Researcher: The target is holo-[acyl-carrier-protein] synthase from Bacillaceae, the enzyme that attaches phosphopantetheine to acyl carrier protein. The binder is a 73-residue minibinder.

Target sequence: MKGGLHIYLIGSDIIEVDKVKESINYFGKKYLLKLYTDKEIDYCMRFYNTYAQNFAARFAVKEAVIKILNPSDYHISFRDIELEKNNDGSCNVRLHNNARILAKNKNINDFSVSLSHEEKYALATVIASVKRGD

Starting binder: MSSLFFGKYNSPIQQLMIETVEEGLEKGKSNEEILQQLKEIVDENDDIMDEGDFILLRDLVYIVGKEKKKEEQ

The predicted pose of the binder on its target:
């Protein structure tokens, strides 16, 4: 590792919480099940006052990861990019299906994520590393 | 009203949703009426709609909602 080139990829996204909130209000689970995993839905729906902020933040993560993956010819579902909340409050990105395969093929590893949200906006920043020469 | 989504190649369902919003706004339909029309499209087609269709739907719902805020001012 020390003798190789370190390349870091970054993706970020910001979204208005009201976009997500209004879609949930009018389309409910039809909207949610197309874009979020069951685990993400179960987690976010626990928050009576801030569920929309939590959903918006997770969508921003998905967009940020898509920018890192740069899929070109791959079809990547938003459900293939999952934000997991750990017991210690930290978050992990979990990739499924074509997103997982693409990351492996491009040697993209070590996703680190930071989220911030308030009433109007949600923001995500994601950093990943590329292993070269392995 | 000019098309809100020029320069994109859209599926027939996406074109229908865009036309519904654009024609509704141009004809002065209430925002609730336009949203109900969108809901009917979704109810009839959700089994063949993909995530890109739902992202467009989200954006159209938001546009209609912003026009409602203008009417209330």
């Amino acid at each position: 590792m020390k003798g190789g080139l370190h390349i870091y990829l970054i993706g970020s996204d910001i979204i208005e919480v009201d976009k997500v909130k209004e879609s949930i209000n009018y389309f409910g689970k039809k909207y949610l099940l197309k874009l979020y995993t069951d685990k993400e839905i179960d987690y976010c729906m626990r928050f009576y006052n801030t569920y929309a902020q939590n959903f918006a933040a997770r969508f921003a993560v998905k967009e940020a990861v898509i920018k890192i993956l740069n899929p070109s010819d791959y079809h990547i579902s938003f459900r293939d990019i999952e934000l997991e909340k750990n017991n210690d409050g930290s978050c992990n990105v979990r990739l499924h299906n074509n997103a997982r395969i693409l990351a492996k093929n491009k040697n993209i590893n070590d996703f680190s994520v930071s989220l911030s949200h308030e009433e109007k906006y949600a923001l995500a920043t994601v950093i990943a590393s590329v292993k070269r020469g392995d | 009203m000019s098309s809100l989504f020029f320069g994109k190649y859209n599926s027939p369902i996406q074109q229908l949703m865009i036309e519904t919003v654009e024609e509704g706004l141009e004809k002065g339909k209430s925002n609730e009426e336009i949203l109900q029309q969108l809901k009917e499209i979704v109810d009839e087609n959700d089994d063949i709609m993909d995530e890109g269709d739902f992202i467009l739907l989200r954006d159209l719902v938001y546009i209609v909602g912003k026009e409602k805020k203008k009417e209330e001012q």

Where does it sit?

Modeller: On a mostly helical surface that mixes aromatics, such as target Tyr26, Phe27 and Tyr31, with Lys19, Lys30 and Lys34. All the structures and binding effects we discuss are inferred by computation, not observed.

Researcher: The first trial is L35R. Binder Leu35, in helix 2, rests against target Tyr26. What does arginine do?

Modeller: Computed binding stays about level, so the parent stands. Arg35 keeps the Tyr26 contact and forms a salt bridge with target Glu22, while binder Val61 loses touch with Glu22. The gain and loss may cancel.

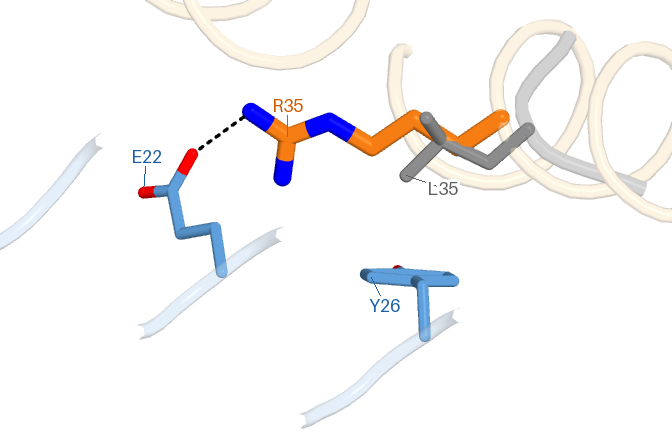
L35R beside target Glu22 and Tyr26, with the old side chain gray, the new one orange and target residues blue. Here and below, any dashes link polar atoms that lie close in one sampled model; the discussion ignores those that don't recur across predictions.

Researcher: And F54A? Binder Phe54, in helix 3, lies against target Lys30, Tyr31 and Lys34.

Modeller: It is predicted to weaken binding greatly, and no reliable bound arrangement emerges. A methyl group probably cannot replace a ring that covers the tyrosine and the lysines' hydrocarbon stems.

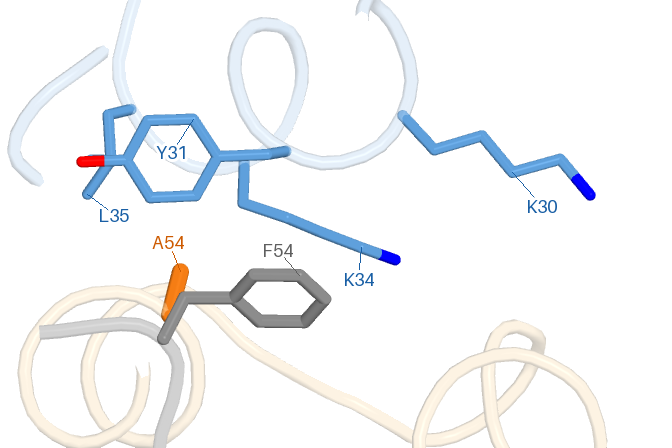
F54A with target Lys30, Tyr31, Lys34 and Leu35.

Researcher: Binder Tyr62 hydrogen-bonds to target Glu16 and touches Asp18 and Lys19. How does Y62K fare?

Modeller: Computed binding goes down sharply, leaving the binder's placement uncertain. Lysine could complement the acids, but it probably loses the ring's packing and brings positive charge near target Lys19.

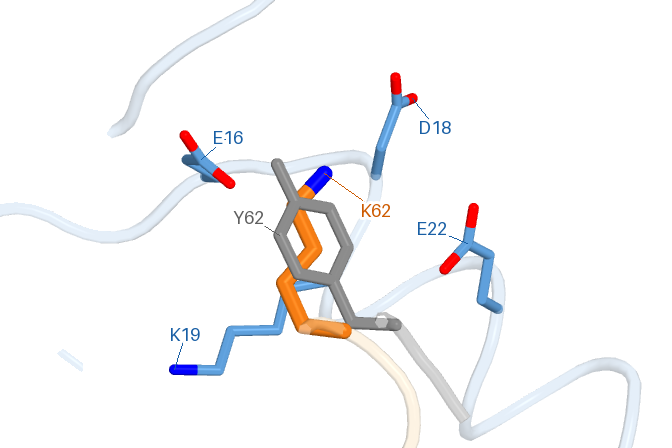
Y62K with target Glu16, Asp18, Lys19 and Glu22.

Researcher: What about E51V? Binder Glu51 sits against target Ser77 and Phe78, hydrogen-bonding to the serine and to the Phe78 backbone.

Modeller: That is computed to be unfavorable. There is no dependable structure to inspect, but valine's side chain cannot accept those hydrogen bonds, which may explain it.

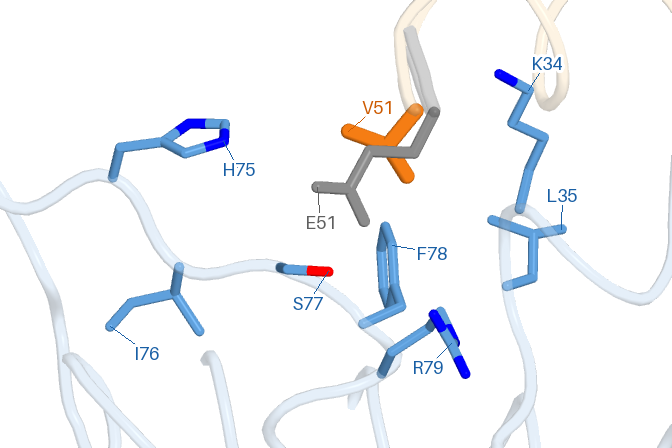
E51V laid onto the parent's pose, near target Ser77 and Phe78.

Researcher: Binder Arg58 touches target Ser23, Tyr31, Phe59 and the similarly charged Lys19. What happens with R58D?

Modeller: It is predicted to be harmful, and the complex is poorly defined. Aspartate removes the like-charge pairing, but may be too short to keep the packing and too costly to bury beside aromatic rings.

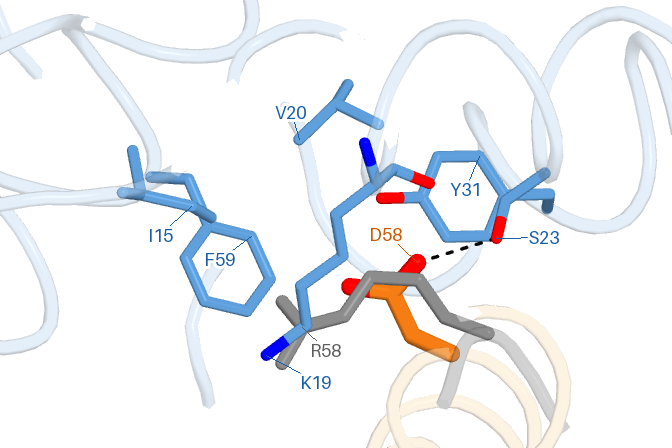
R58D with target Lys19, Ser23, Tyr31 and Phe59.

Researcher: F54D puts an acid where the binder's ring meets target Lys30, Tyr31 and Lys34. What follows?

Modeller: A large drop in computed binding, with no trustworthy placement. As with alanine, lost ring packing is the likely cause, and a charge opposite to the lysines apparently cannot compensate.

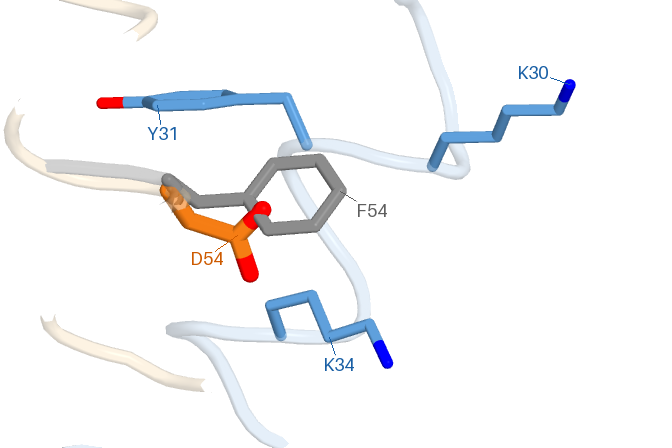
F54D laid onto the parent's pose, beside target Lys30, Tyr31 and Lys34.

Researcher: And R58W, replacing the binder arginine among target Lys19, Ser23, Tyr31 and Phe59?

Modeller: Tryptophan is predicted to weaken binding. Its contacts cannot be assigned with confidence, but the broad, rigid ring may fit badly where a flexible chain lies in the parent.

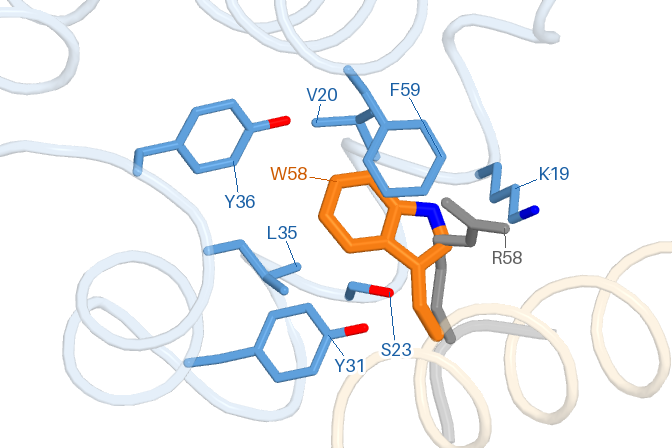
R58W with target Lys19, Ser23, Tyr31 and Phe59.

Researcher: L35I swaps the binder leucine on target Tyr26 for its isomer. Does that register?

Modeller: It is predicted to strengthen binding, and this design becomes the parent. Ile35 still touches Tyr26, and binder Val61 loses its contact with target Glu22. These contacts do not explain the gain.

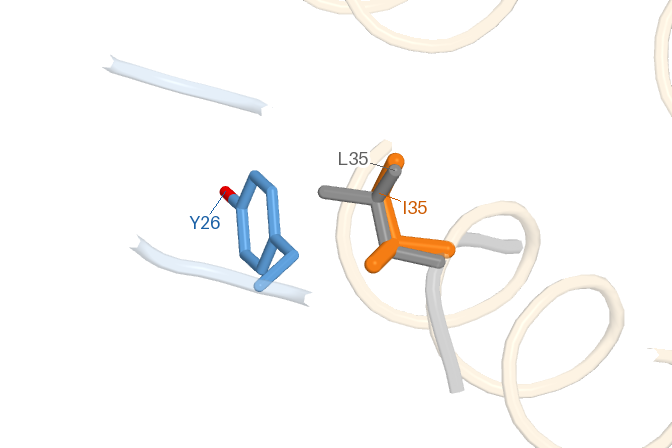
L35I beside target Tyr26.

Researcher: Binder Met49, in a loop, has a backbone hydrogen bond to target Lys34. What does M49Q do?

Modeller: It is computed to be strongly unfavorable, and no clear binding mode remains. Glutamine has the same backbone, so that bond alone offers no explanation. Perhaps methionine's side chain holds the loop in shape.

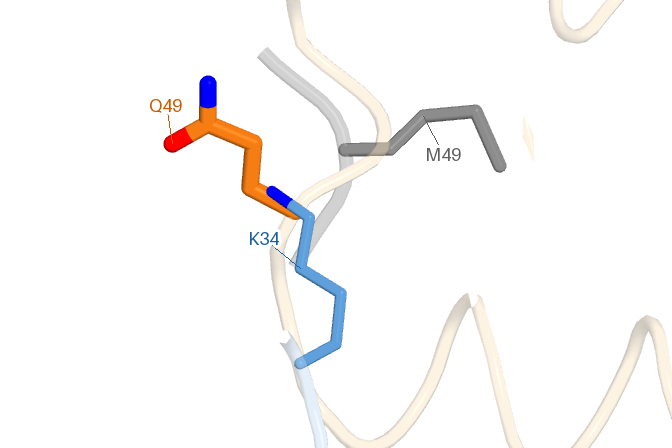
M49Q laid onto the parent's pose, near target Lys34.

Researcher: How about D43N? Binder Asp43 forms a salt bridge with target Lys30.

Modeller: It is predicted to be harmless but no real gain, so Asp43 stays. Asn43 hydrogen-bonds to the same lysine, suggesting that a neutral polar partner suffices here.

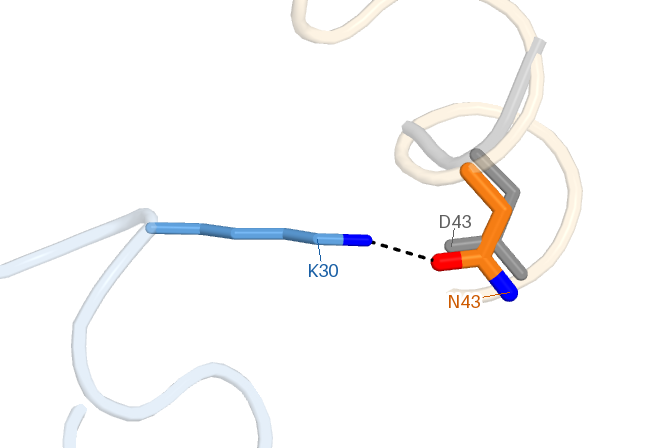
D43N beside target Lys30.

Researcher: Binder Leu57 leans on target Phe27. What comes of L57G?

Modeller: Computed binding goes down steeply. Gly57 only grazes Phe27, and binder Lys39 loses contact with target Tyr26 and Phe27, although binder Arg58 gains a hydrogen bond to target Tyr31. Glycine probably leaves a hydrophobic gap and may loosen helix 3.

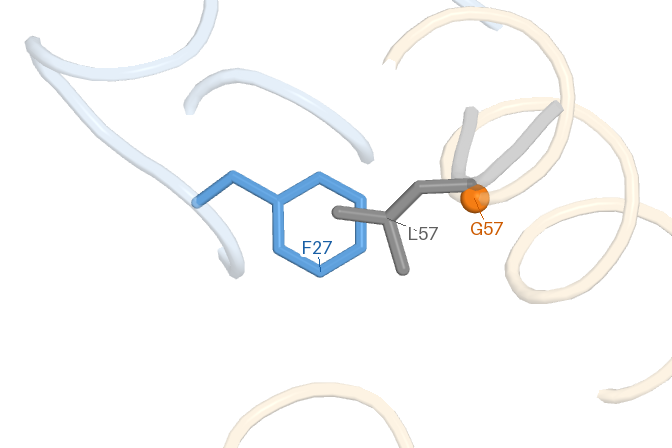
L57G beside target Phe27.

Researcher: And E51L? In this parent, binder Glu51 touches target Lys34, Ser77 and Phe78, with hydrogen bonds to Ser77 and the Phe78 backbone.

Modeller: It is predicted to be very harmful, and the binder cannot be placed reliably. Like valine, leucine presumably leaves those polar groups without a partner.

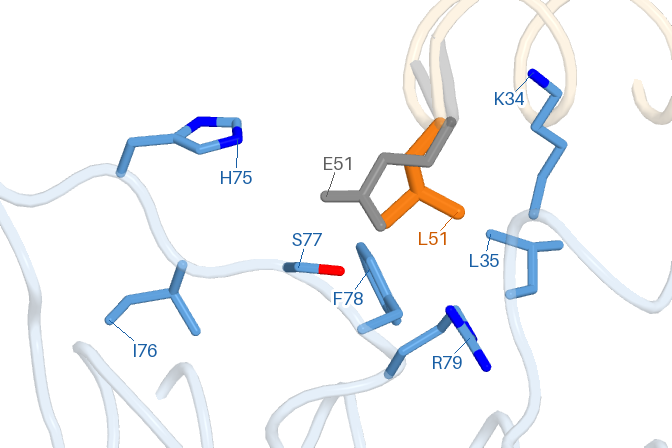
E51L laid onto the parent's pose, near target Lys34, Ser77 and Phe78.

Researcher: L57K exchanges the binder leucine on target Phe27 for lysine. What is the result?

Modeller: It is predicted to weaken binding severely, with no convincing complex. Together with glycine, this suggests that Phe27 needs nonpolar bulk beside it, which a chain with a charged tip supplies poorly.

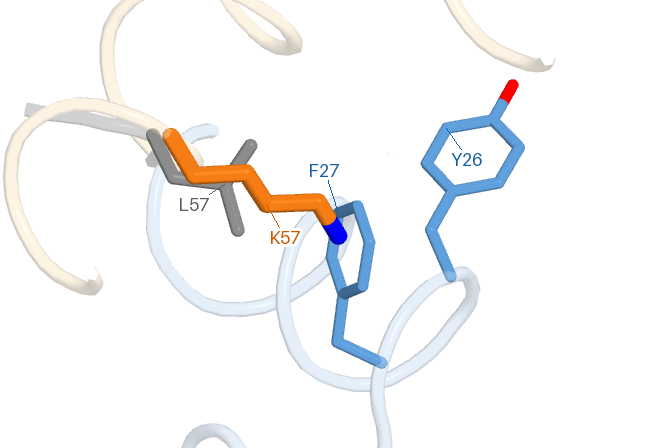
L57K laid onto the parent's pose, near target Tyr26 and Phe27.

Researcher: What about E51F, putting a ring where the binder glutamate hydrogen-bonds to target Ser77 and the Phe78 backbone?

Modeller: Computed binding goes down. The binder shifts, and Phe51 meets target Lys62, Glu63, Ile66, Ile76, Ser77, Phe78 and Ile81. Among other rearrangements, binder Asp46 gains a salt bridge to target Lys34, while binder Met49 loses its backbone bond there. The added packing apparently does not repay the lost hydrogen bonds.

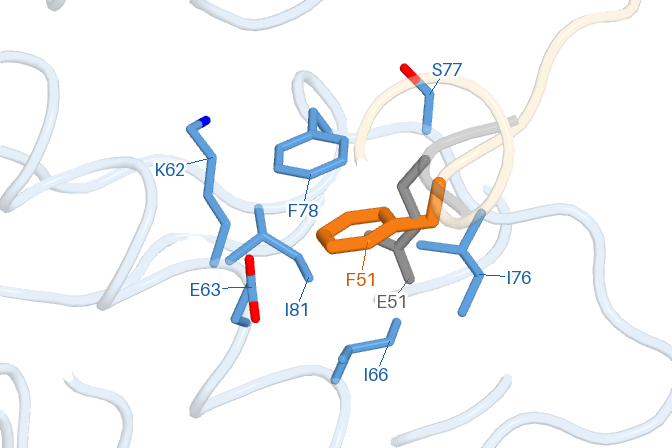
E51F with the old binder laid onto the new pose, among target Glu63, Ile66, Ile76, Ser77 and Phe78.

Researcher: Binder Val42, in helix 2, contacts target Phe27. How does V42L do?

Modeller: It is computed to be unfavorable. Leu42 still contacts Phe27, so the contacts give no clear reason, though the larger side chain may crowd the space.

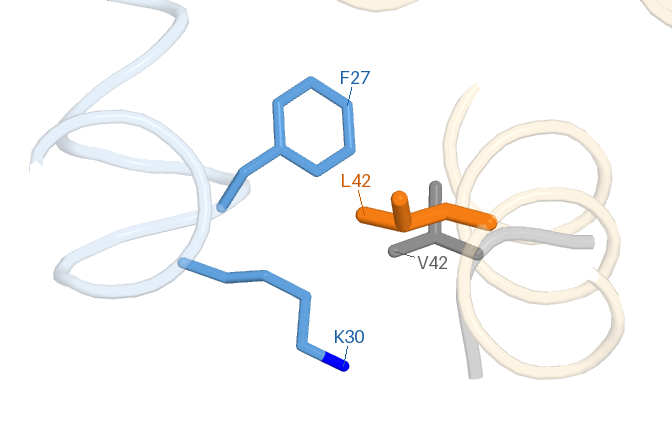
V42L with target Phe27 and Lys30.

Researcher: And R58Q? Binder Arg58 still lies against target Ser23, Tyr31 and Phe59, with its charge close to Lys19.

Modeller: The mutation is predicted to be helpful and joins L35I in the parent. Gln58 keeps that packing and hydrogen-bonds to Tyr31, while binder Tyr62 loses contact with target Asp18. Glutamine probably relieves the repulsion while reaching farther than aspartate and taking less room than tryptophan.

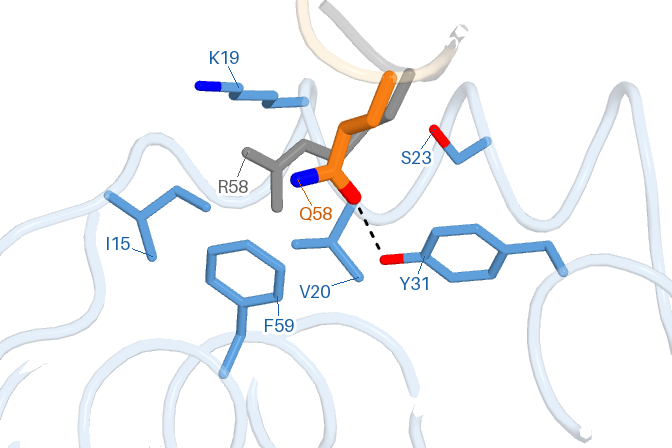
R58Q with target Lys19, Ser23, Tyr31 and Phe59.

Researcher: Binder Glu51 now touches target Lys34 and Ser77, hydrogen-bonding to Ser77 and the Phe78 backbone. What does E51D do?

Modeller: Computed binding goes up, and the mutation is carried forward. Asp51 keeps the Ser77 contact and the Phe78 backbone bond, but loses the Ser77 hydrogen bond and the Lys34 contact. That alone does not explain the gain. Perhaps a shorter acid gives up less flexibility to reach the backbone.

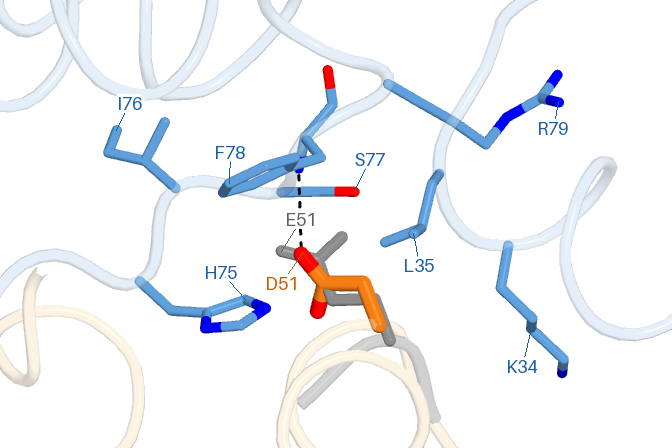
E51D with target Lys34, Ser77 and Phe78.

Researcher: Which design is best overall?

Modeller: L35I/E51D/R58Q, which is predicted to bind far better than the start and has a confidently modelled interface.

Final binder: MSSLFFGKYNSPIQQLMIETVEEGLEKGKSNEEIIQQLKEIVDENDDIMDDGDFILLQDLVYIVGKEKKKEEQ

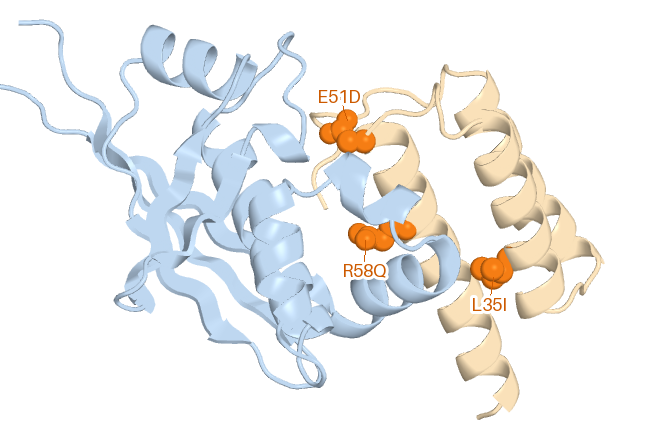
The final complex, with the target pale blue, the binder pale orange and the side chains of L35I/E51D/R58Q as orange spheres.

Researcher: So what does this target want from a binder?

Modeller: The predictions favor an interface carried by binder helix 3, with a ring at 54 against target Lys30, Tyr31 and Lys34, nonpolar bulk at 57 on target Phe27, and tyrosine at 62 by target Glu16. They favor a slim, neutral polar side chain at 58, between target Lys19 and Tyr31, and a short acid at 51 facing the target's Phe78 backbone. Elsewhere in the binder they prefer isoleucine at 35, valine at 42 and methionine at 49, while 43 accepts aspartate or asparagine.

They argue against hydrophobic residues at 51, charge or a bulky ring at 58, and extra size at 42. Above all, they disfavor trading the packing at 54, 57 or 62 for a tiny or charged side chain, even when an opposite charge lies nearby on the target.